# Recognition of a bacterial acyltransferase by a nanobody

The starting design was a 118-residue nanobody, modelled against a patch of strands and loops on a bacterial acyltransferase. The target sequence may represent one domain of the enzyme.

Target: MINNNAVIISDQLTISIGKLCLIGLNFNVINSDFHGIEKNSRRGQASVKRKDVTIGDNVFVGNNVSILKGVIVGNNVVIANGSIVTKSIPDNAIVGGNPARIIRYL

Starting nanobody: QVQLVESGGGLVQAGGSLRLSCVVSGSISSFRIMGWYRQAPGKQRELVAAIIDEDDPYYVDSVKGRFTISKDNAKKTVYLQMNSLKPEDTADYFCNLKYGYIKLEEVWGQGTQVTVSS

Computed backbone of the complex, before any changes:
């Protein structure tokens, strides 16, 4: 449980997590290039900007969730177990699946 | 500080159309989620439509096929084209822009009223 915000910074990745979040087991941040499938496509374009993951407040992240670099997650979001999040998520959403889709609003 | 101003609200008969504009004081290219929300009297604020990431539009079911969200980077403006308006679309409409680097940042407008008469 994260009662206050948290920030994890490296040369390649910043992960920021807001207040009142619950992060499940085996949380993972993944690269979008699919290693070996799209290795040369859009090269250079994506590397111009930082590839961060930013999670807002009051977010529940289930177990075994993966989030693509560069995604932002809004406030009051639920990410179901096992989801693969490839796109940013607006406020008050419940998402799930691979790839994750909005199931409904809170 | 980034500021935004909504406009384009007003009174319209059912079946009519309005286009809302959200003009931003800075560049909009850095925002990851650009959205329109609405709040009817006595109800919670709810998402209506959003541009997710670059140009991936999302619409809630109640407005699919009737509303279109778009942006113009040169004019620093996010639009909501509302067609086939219904009385249940009556609400204050708010623009919200989100981005993140060290933390999630967002900007809200003050709203524009839309009233749809039967």
């Amino acid at each position: 449980m994260i009662n206050n915000n948290a920030v994890i910074i490296s040369d390649q990745l910043t992960i920021s997590i807001g207040k009142l979040c619950l992060i499940g087991l085996n949380f993972n941040v993944i690269n979008s290039d699919f290693h070996g499938i799209e290795k040369n496509s859009r090269r250079g374009q994506a590397s111009v900007k930082r590839k961060d993951v930013t999670i807002g407040d009051n977010v529940f992240v289930g177990n075994n969730v993966s989030i693509l670099k560069g995604v932002i997650v809004g406030n009051n979001v639920v990410i179901a177990n096992g989801s693969i999040v490839t796109k940013s998520i607006p406020d008050n959403a419940i998402v799930g699946g691979n790839p994750a889709r909005i199931i409904r609003y809170l | 500080q980034v500021q935004l101003v909504e406009s384009g609200g007003g009174l319209v008969q059912a079946g009519g159309s309005l286009r809302l504009s959200c003009v931003v004081s800075g560049s909009i290219s850095s925002f990851r989620i650009m959205g329109w929300y609405r709040q009817a009297p006595g109800k919670q604020r709810e998402l209506v439509a959003a541009i997710i990431d670059e140009d991936d539009p999302y619409y809630v079911d109640s407005v699919k096929g009737r509303f279109t969200i778009s942006k113009d980077n040169a004019k620093k403006t996010v639009y909501l084209q509302m067609n086939s308006l219904k009385p249940e679309d009556t609400a204050d409409y708010f623009c919200n822009l989100k981005y993140g680097y060290i933390k999630l940042e967002e900007v809200w407008g003050q709203g524009t009223q839309v009233t749809v008469s039967s």

All structures and binding effects described here were computed rather than measured. Residues are numbered sequentially along each chain, not by an antibody scheme.

In CDR1, binder R32 and I33 lay against target I72. In CDR2, binder I52 and D53 met target S88, and binder D56 paired with target K87. Binder Y58 joined framework residues L47 and V60 around target Y105. CDR3 reached target S16, D52 and T54, and placed both its K98 and its E106 near target D91.

Each step added mutations to the parent, the best design up to that point.

## Step 1: R32T + L104Y

R32T + L104Y was predicted to destabilize the complex severely and was discarded. In the parent, binder R32 hydrogen-bonded to the backbone of target G70, while binder L104 rested on target T54, G56, I72 and G74. Threonine may have been too short for that bond, or tyrosine too bulky for that surface, but the variant had no reliable pose to confirm either idea.

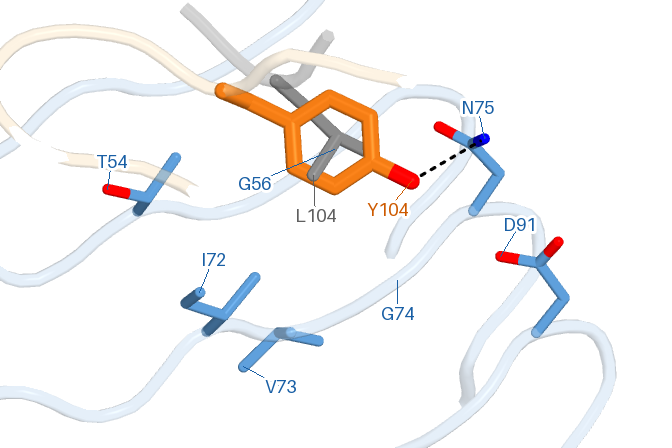
Binder L104Y beside target T54, G56, I72 and G74, with the old side chain gray, the new one orange and target residues blue. In every panel, a dashed line is a polar contact in that particular model; the text counts only contacts that most of the models share.

## Step 2: I33L + K98N

The calculation strongly disfavored I33L + K98N, so the parent stayed. Binder I33 had packed against target I72 and S88, and binder K98 had formed a salt bridge with target D91. The variant could not be placed with confidence. Loss of the charge pair was a plausible cause, although leucine's different branching may also have mattered.

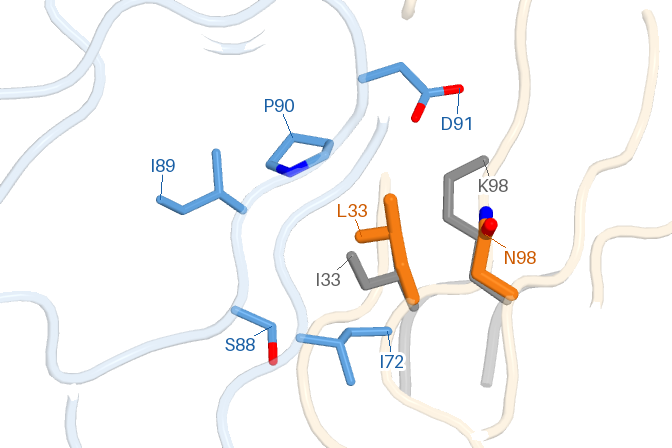
Binder I33L + K98N, laid onto the parent's pose, near target I72, S88 and D91.

## Step 3: D56W + I102Y

D56W + I102Y left predicted binding about the same and was not adopted. Binder W56 still lay against target K87 but gave up the salt bridge. Binder Y102 kept the backbone hydrogen bond to target S16, which needs no particular side chain, and added packing on target T14. The loss and gain may have cancelled, or both may have been small.

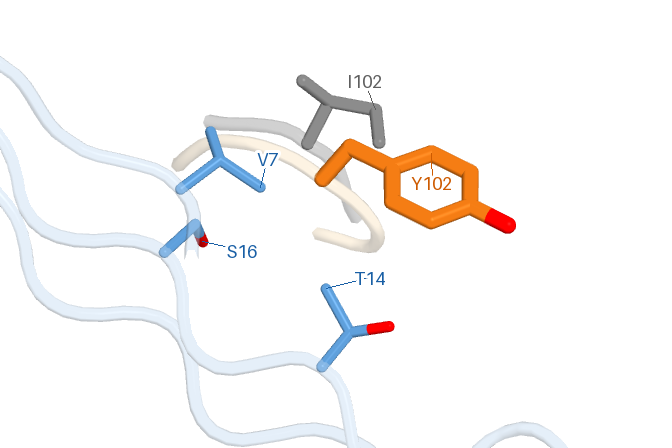
Binder I102Y with target V7, T14 and S16.

## Step 4: I33R + G100R + Y101K

I33R + G100R + Y101K gave a far poorer predicted binder and was dropped. Binder G100 had only grazed target T54 and I72, and binder Y101 had leaned on target D52. No dependable pose emerged. Among these long, positive side chains, binder R33 may have been costly because it brought charge to a packing site beside target I72.

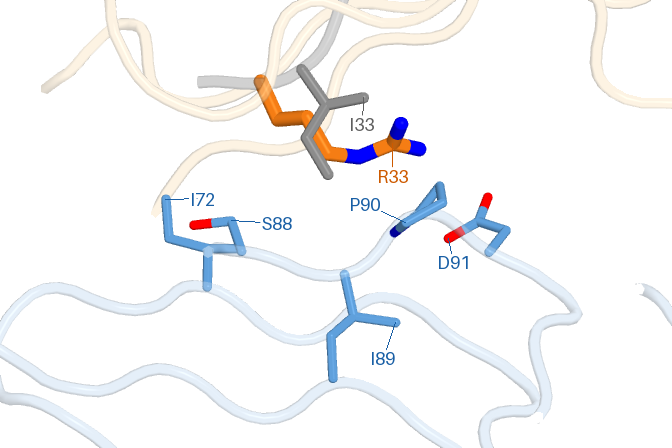
Binder I33R near target I72, S88 and P90.

## Step 5: D53N + Y58F

D53N + Y58F was expected to reduce affinity sharply, and the parent was retained. Binder D53 had hydrogen-bonded to the backbone and side chain of target S88, while binder Y58 had covered target I102 and Y105. Neutral asparagine is generally a weaker hydrogen-bond acceptor than aspartate, which might explain the cost of such conservative mutations, but the new geometry was too uncertain to tell.

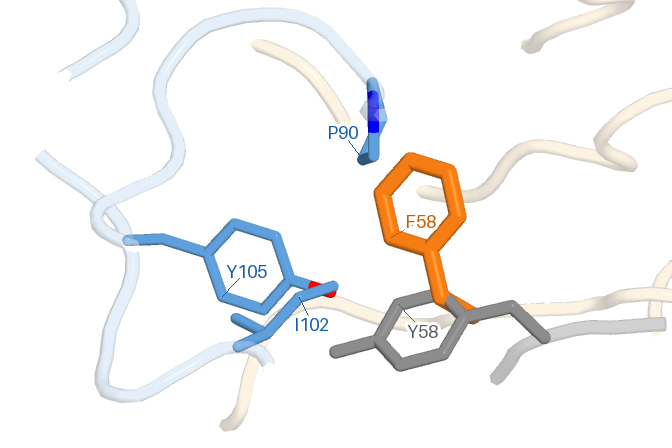
Binder Y58F with target P90, I102 and Y105.

## Step 6: R32G + I33L + G100M

R32G + I33L + G100M was predicted to weaken binding greatly and was set aside. In the parent, all these binder positions bordered target I72. Glycine removed the arginine side chain, leucine reshaped its neighbor, and methionine added bulk nearby. Together they may have spoiled the fit around target I72, though no trustworthy complex was obtained.

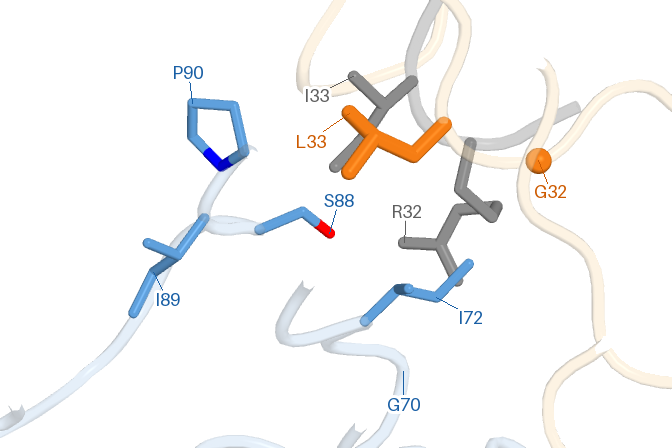
Binder R32G + I33L near target G70, I72 and S88.

## Step 7: K98N + Y101W

K98N + Y101W was heavily disfavored by the calculation and went no further. The mutations removed the charge that paired with target D91 and enlarged the ring that had touched target D52. The binding mode was unresolved. As in step 2, suspicion fell on losing binder K98, but neither step tested that alone.

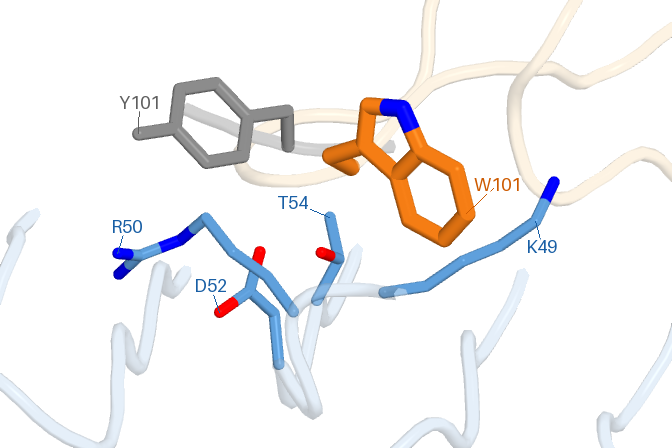
Binder Y101W, laid onto the parent's pose, near target R50, D52 and T54.

## Step 8: I52P + Y58D + L104I

I52P + Y58D + L104I was a much poorer predicted binder, leaving the parent in place. Binder I52 had contacted target S88, binder Y58 target Y105, and binder L104 the surface around target G56. Proline restricts the backbone and could have distorted CDR2 next to binder D53. Without a credible pose, the effects could not be separated.

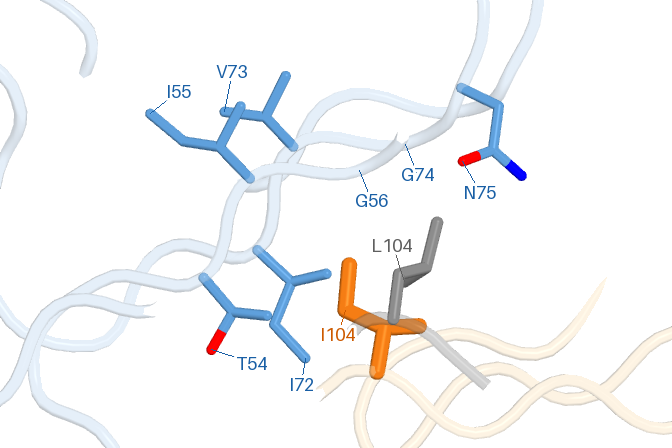
Binder L104I beside target T54, G56, I72 and G74.

## Step 9: D56E + L104E

D56E + L104E was predicted to destabilize the complex markedly and was rejected. One mutation lengthened the acid paired with target K87, and the other put a long acid where leucine had met target T54 and I72. Either carboxylate may have been poorly positioned, but the model offered no firm contacts to explain the result.

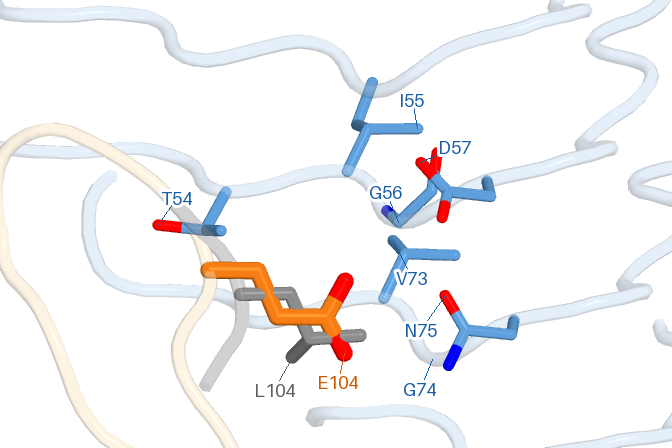
Binder L104E near target T54, G56, D57 and N75.

## Step 10: I33A + Y99F

The calculation strongly disfavored I33A + Y99F, and neither mutation was kept. Binder Y99 had only brushed target I72, whereas binder I33 had packed on both target I72 and S88. Trimming isoleucine to a methyl group seemed the likelier cause, although the variant's placement remained uncertain.

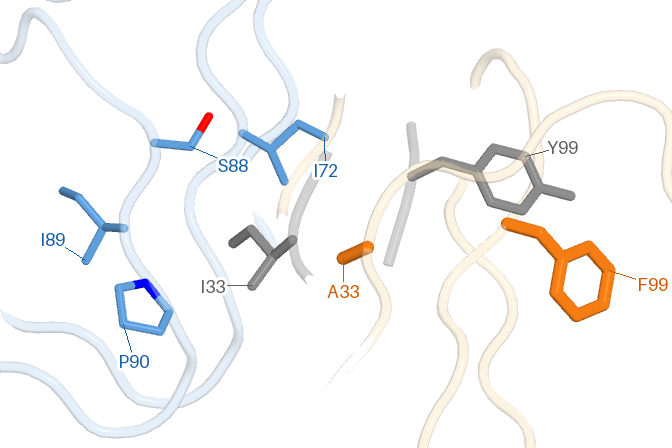
Binder I33A + Y99F with target I72, S88 and P90.

## Step 11: R32H + D53W

R32H + D53W was expected to reduce affinity greatly, so the parent stood. The original residues had supplied hydrogen bonds to target G70 and S88, respectively. Histidine lacks arginine's reach, and tryptophan cannot accept hydrogen bonds as a carboxylate does. Both attachments may therefore have failed, though no convincing pose was available to check.

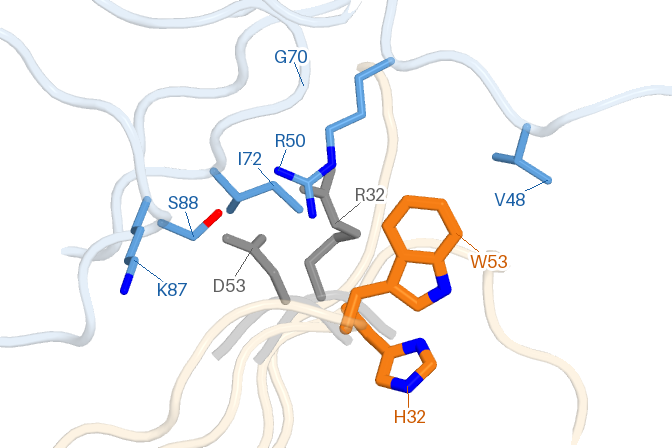
Binder R32H + D53W near target G70, I72, K87 and S88.

## Step 12: R32W + Y101N

R32W + Y101N produced a far poorer predicted binder and was abandoned. A rigid indole probably could not reproduce the bond from binder R32 to the backbone of target G70, and asparagine offered less surface than tyrosine toward target D52. The new contacts could not be established.

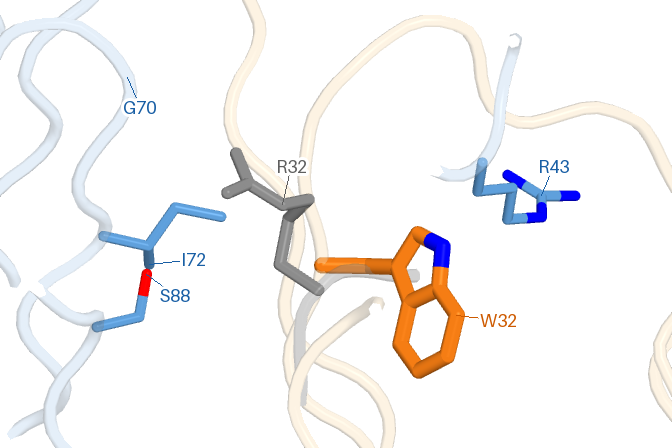
Binder R32W with target R43, G70 and I72.

## Step 13: I52M + L104P

I52M + L104P was predicted to weaken binding severely and was not carried forward. Flexible methionine replaced a branched residue on target S88, and proline replaced the leucine over target T54 and G56. Proline may have bent CDR3 out of shape, but the nanobody had no well-defined position from which to judge.

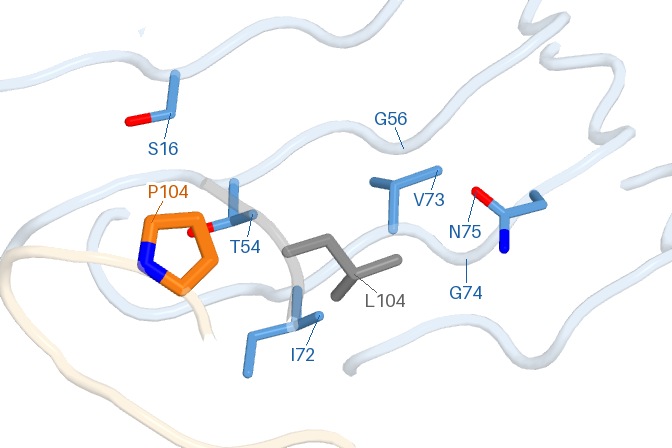
Binder L104P beside target T54, G56, I72 and G74.

## Step 14: Y58D + Y101G + E106D

Y58D + Y101G + E106D was predicted to stabilize the complex and became the parent. Binder D58 exchanged aromatic packing for a hydrogen bond to target Y105. Binder G101 gave up the contact with target D52 and formed backbone hydrogen bonds to target S16 and T54, perhaps because glycine let the loop approach more closely. Binder D106 gained a hydrogen bond to target N75, while remaining near the like charge of target D91.

No single mutation could be credited. Y58D had also appeared in step 8, a reminder that a disfavored combination does not condemn each of its members.

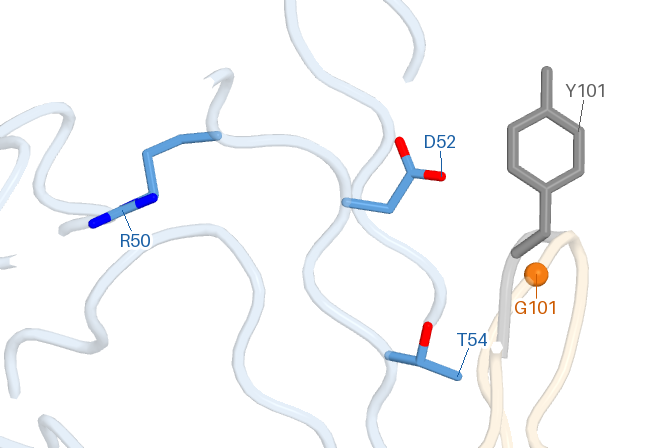
Binder Y101G near target R50, D52 and T54.

## Step 15: I33D + Y59W + L104W

Against the new parent, I33D + Y59W + L104W was strongly disfavored by the calculation and was discarded. Binder I33 had nestled among target I72, S88, I89 and P90, while binder Y59 had scarcely reached target Y105. Burying aspartate at binder position 33 was probably costly, and the tryptophans may have added crowding. No reliable structure distinguished these possibilities.

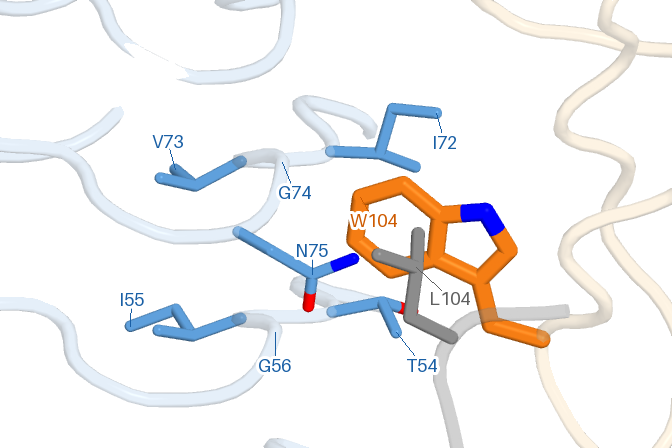
Binder L104W, laid onto the parent's pose, beside target T54, G56 and I72.

## Step 16: I52S + D106N

I52S + D106N was expected to reduce affinity sharply and was dropped. Binder S52 lost isoleucine's packing on target S88 and P90, and binder N106 only skimmed target N75 and D91. Elsewhere, binder D53 lost its hydrogen bonds to target S88, and binder I33 left target I72.

New packing of binder A50 on target P90 and binder D58 on target I102 did not compensate. The pattern suggested that binder I52 helped position its neighbors.

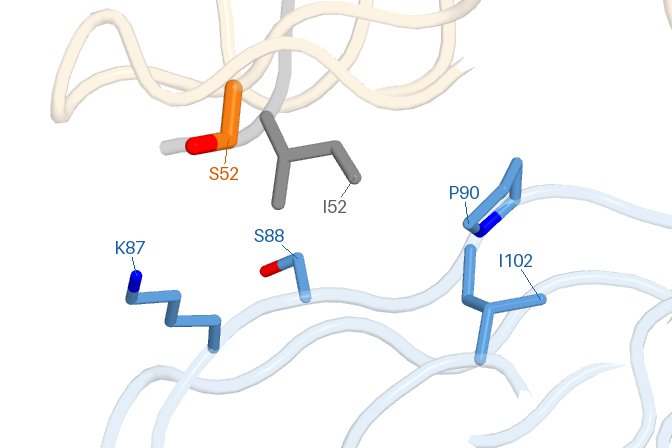
Binder I52S with target K87, S88 and P90.

## Step 17: I102Y + L104V

I102Y + L104V made little difference to predicted affinity, and the parent was kept. Binder Y102 added packing on target V7 and T14 while preserving its backbone bond to target S16. Binder V104 touched target T54, I55 and G56 but no longer I72 or G74. Binder I33 also lost target P90, and binder D106 its bond to target N75, so gains and losses may have balanced.

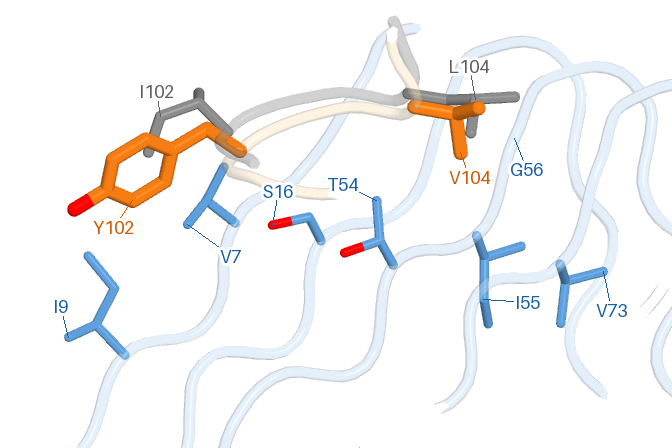
Binder I102Y + L104V near target V7, S16, T54 and G56.

## Step 18: R32H + G100L

R32H + G100L was predicted to destabilize the complex greatly and was rejected. Binder H32 stayed on target I72 but lost the hydrogen bond to target G70, and binder L100 made only glancing contacts. Binder G101 and I102 lost their backbone bonds to target S16, and binder L104 left target G56. The added leucine may have displaced CDR3, compounding the loss in CDR1.

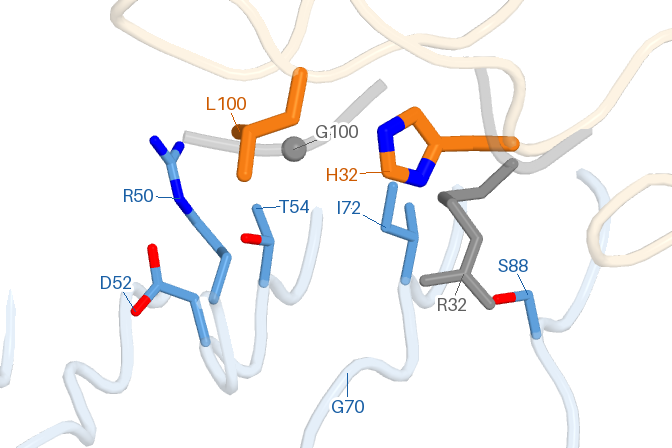
Binder R32H + G100L with target D52, T54, G70 and I72.

## Step 19: P57T + L104D

P57T + L104D was predicted to strengthen binding, and both mutations were kept. Binder position 57 made no lasting target contact before or after, and binder D104 retained only the packing on target T54. Binder D58 gained packing on target I102 and Y105, while binder I102 and D106 lost their bonds to target S16 and N75, respectively.

Replacing proline may have let the adjacent binder D58 settle against the target. The contacts did not fully explain the improvement.

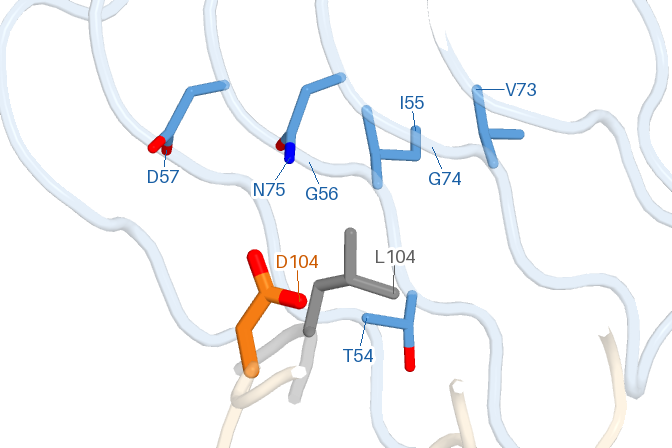
Binder L104D near target T54, G56, D57 and N75.

## The resulting design

The best design came from step 19 and carried P57T + Y58D + Y101G + L104D + E106D. It was a far better predicted binder than the start, with an interface modelled at moderate confidence.

Final nanobody: QVQLVESGGGLVQAGGSLRLSCVVSGSISSFRIMGWYRQAPGKQRELVAAIIDEDDTDYVDSVKGRFTISKDNAKKTVYLQMNSLKPEDTADYFCNLKYGGIKDEDVWGQGTQVTVSS

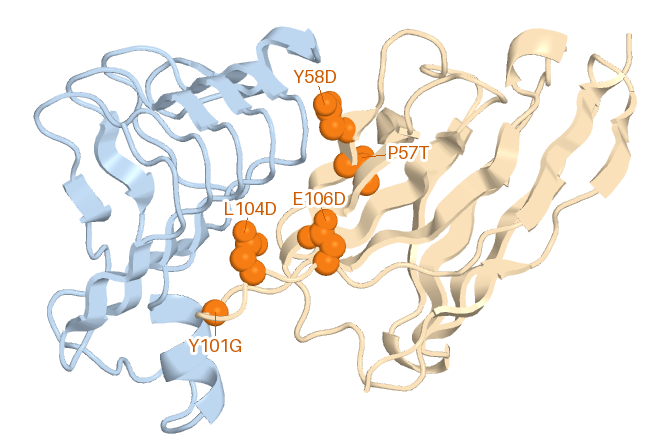
The whole final complex, with the target pale blue, the binder pale orange and side chains that differ from the start as orange spheres.

## What the target asked of a binder

The predictions favored a preserved core around target I72 and the loop from target K87 to D91. On the binder, this meant a long hydrogen-bond donor at 32, branched hydrophobic residues at 33 and 52, a carboxylate at 53 for target S88, and a positive charge at 98 for target D91. In the final model, framework Y37 also hydrogen-bonded to target D91, and framework L47 and V60 covered target Y105. Every combination that altered binder 32, 33, 52, 53 or 98 was strongly disfavored, although no mutation was tested alone.

Around that core, the predictions favored small or polar binder residues: threonine at 57, glycine at 101 with its backbone bonded to target T54, and aspartate at 58, 104 and 106. Tryptophan at 56, tyrosine at 102 and valine at 104 were tolerated without predicted gain. In the combinations tried, the features to avoid were charge at 33, shortened core side chains, bulk at 100, aromatic rings at 104, and proline at 52 or 104.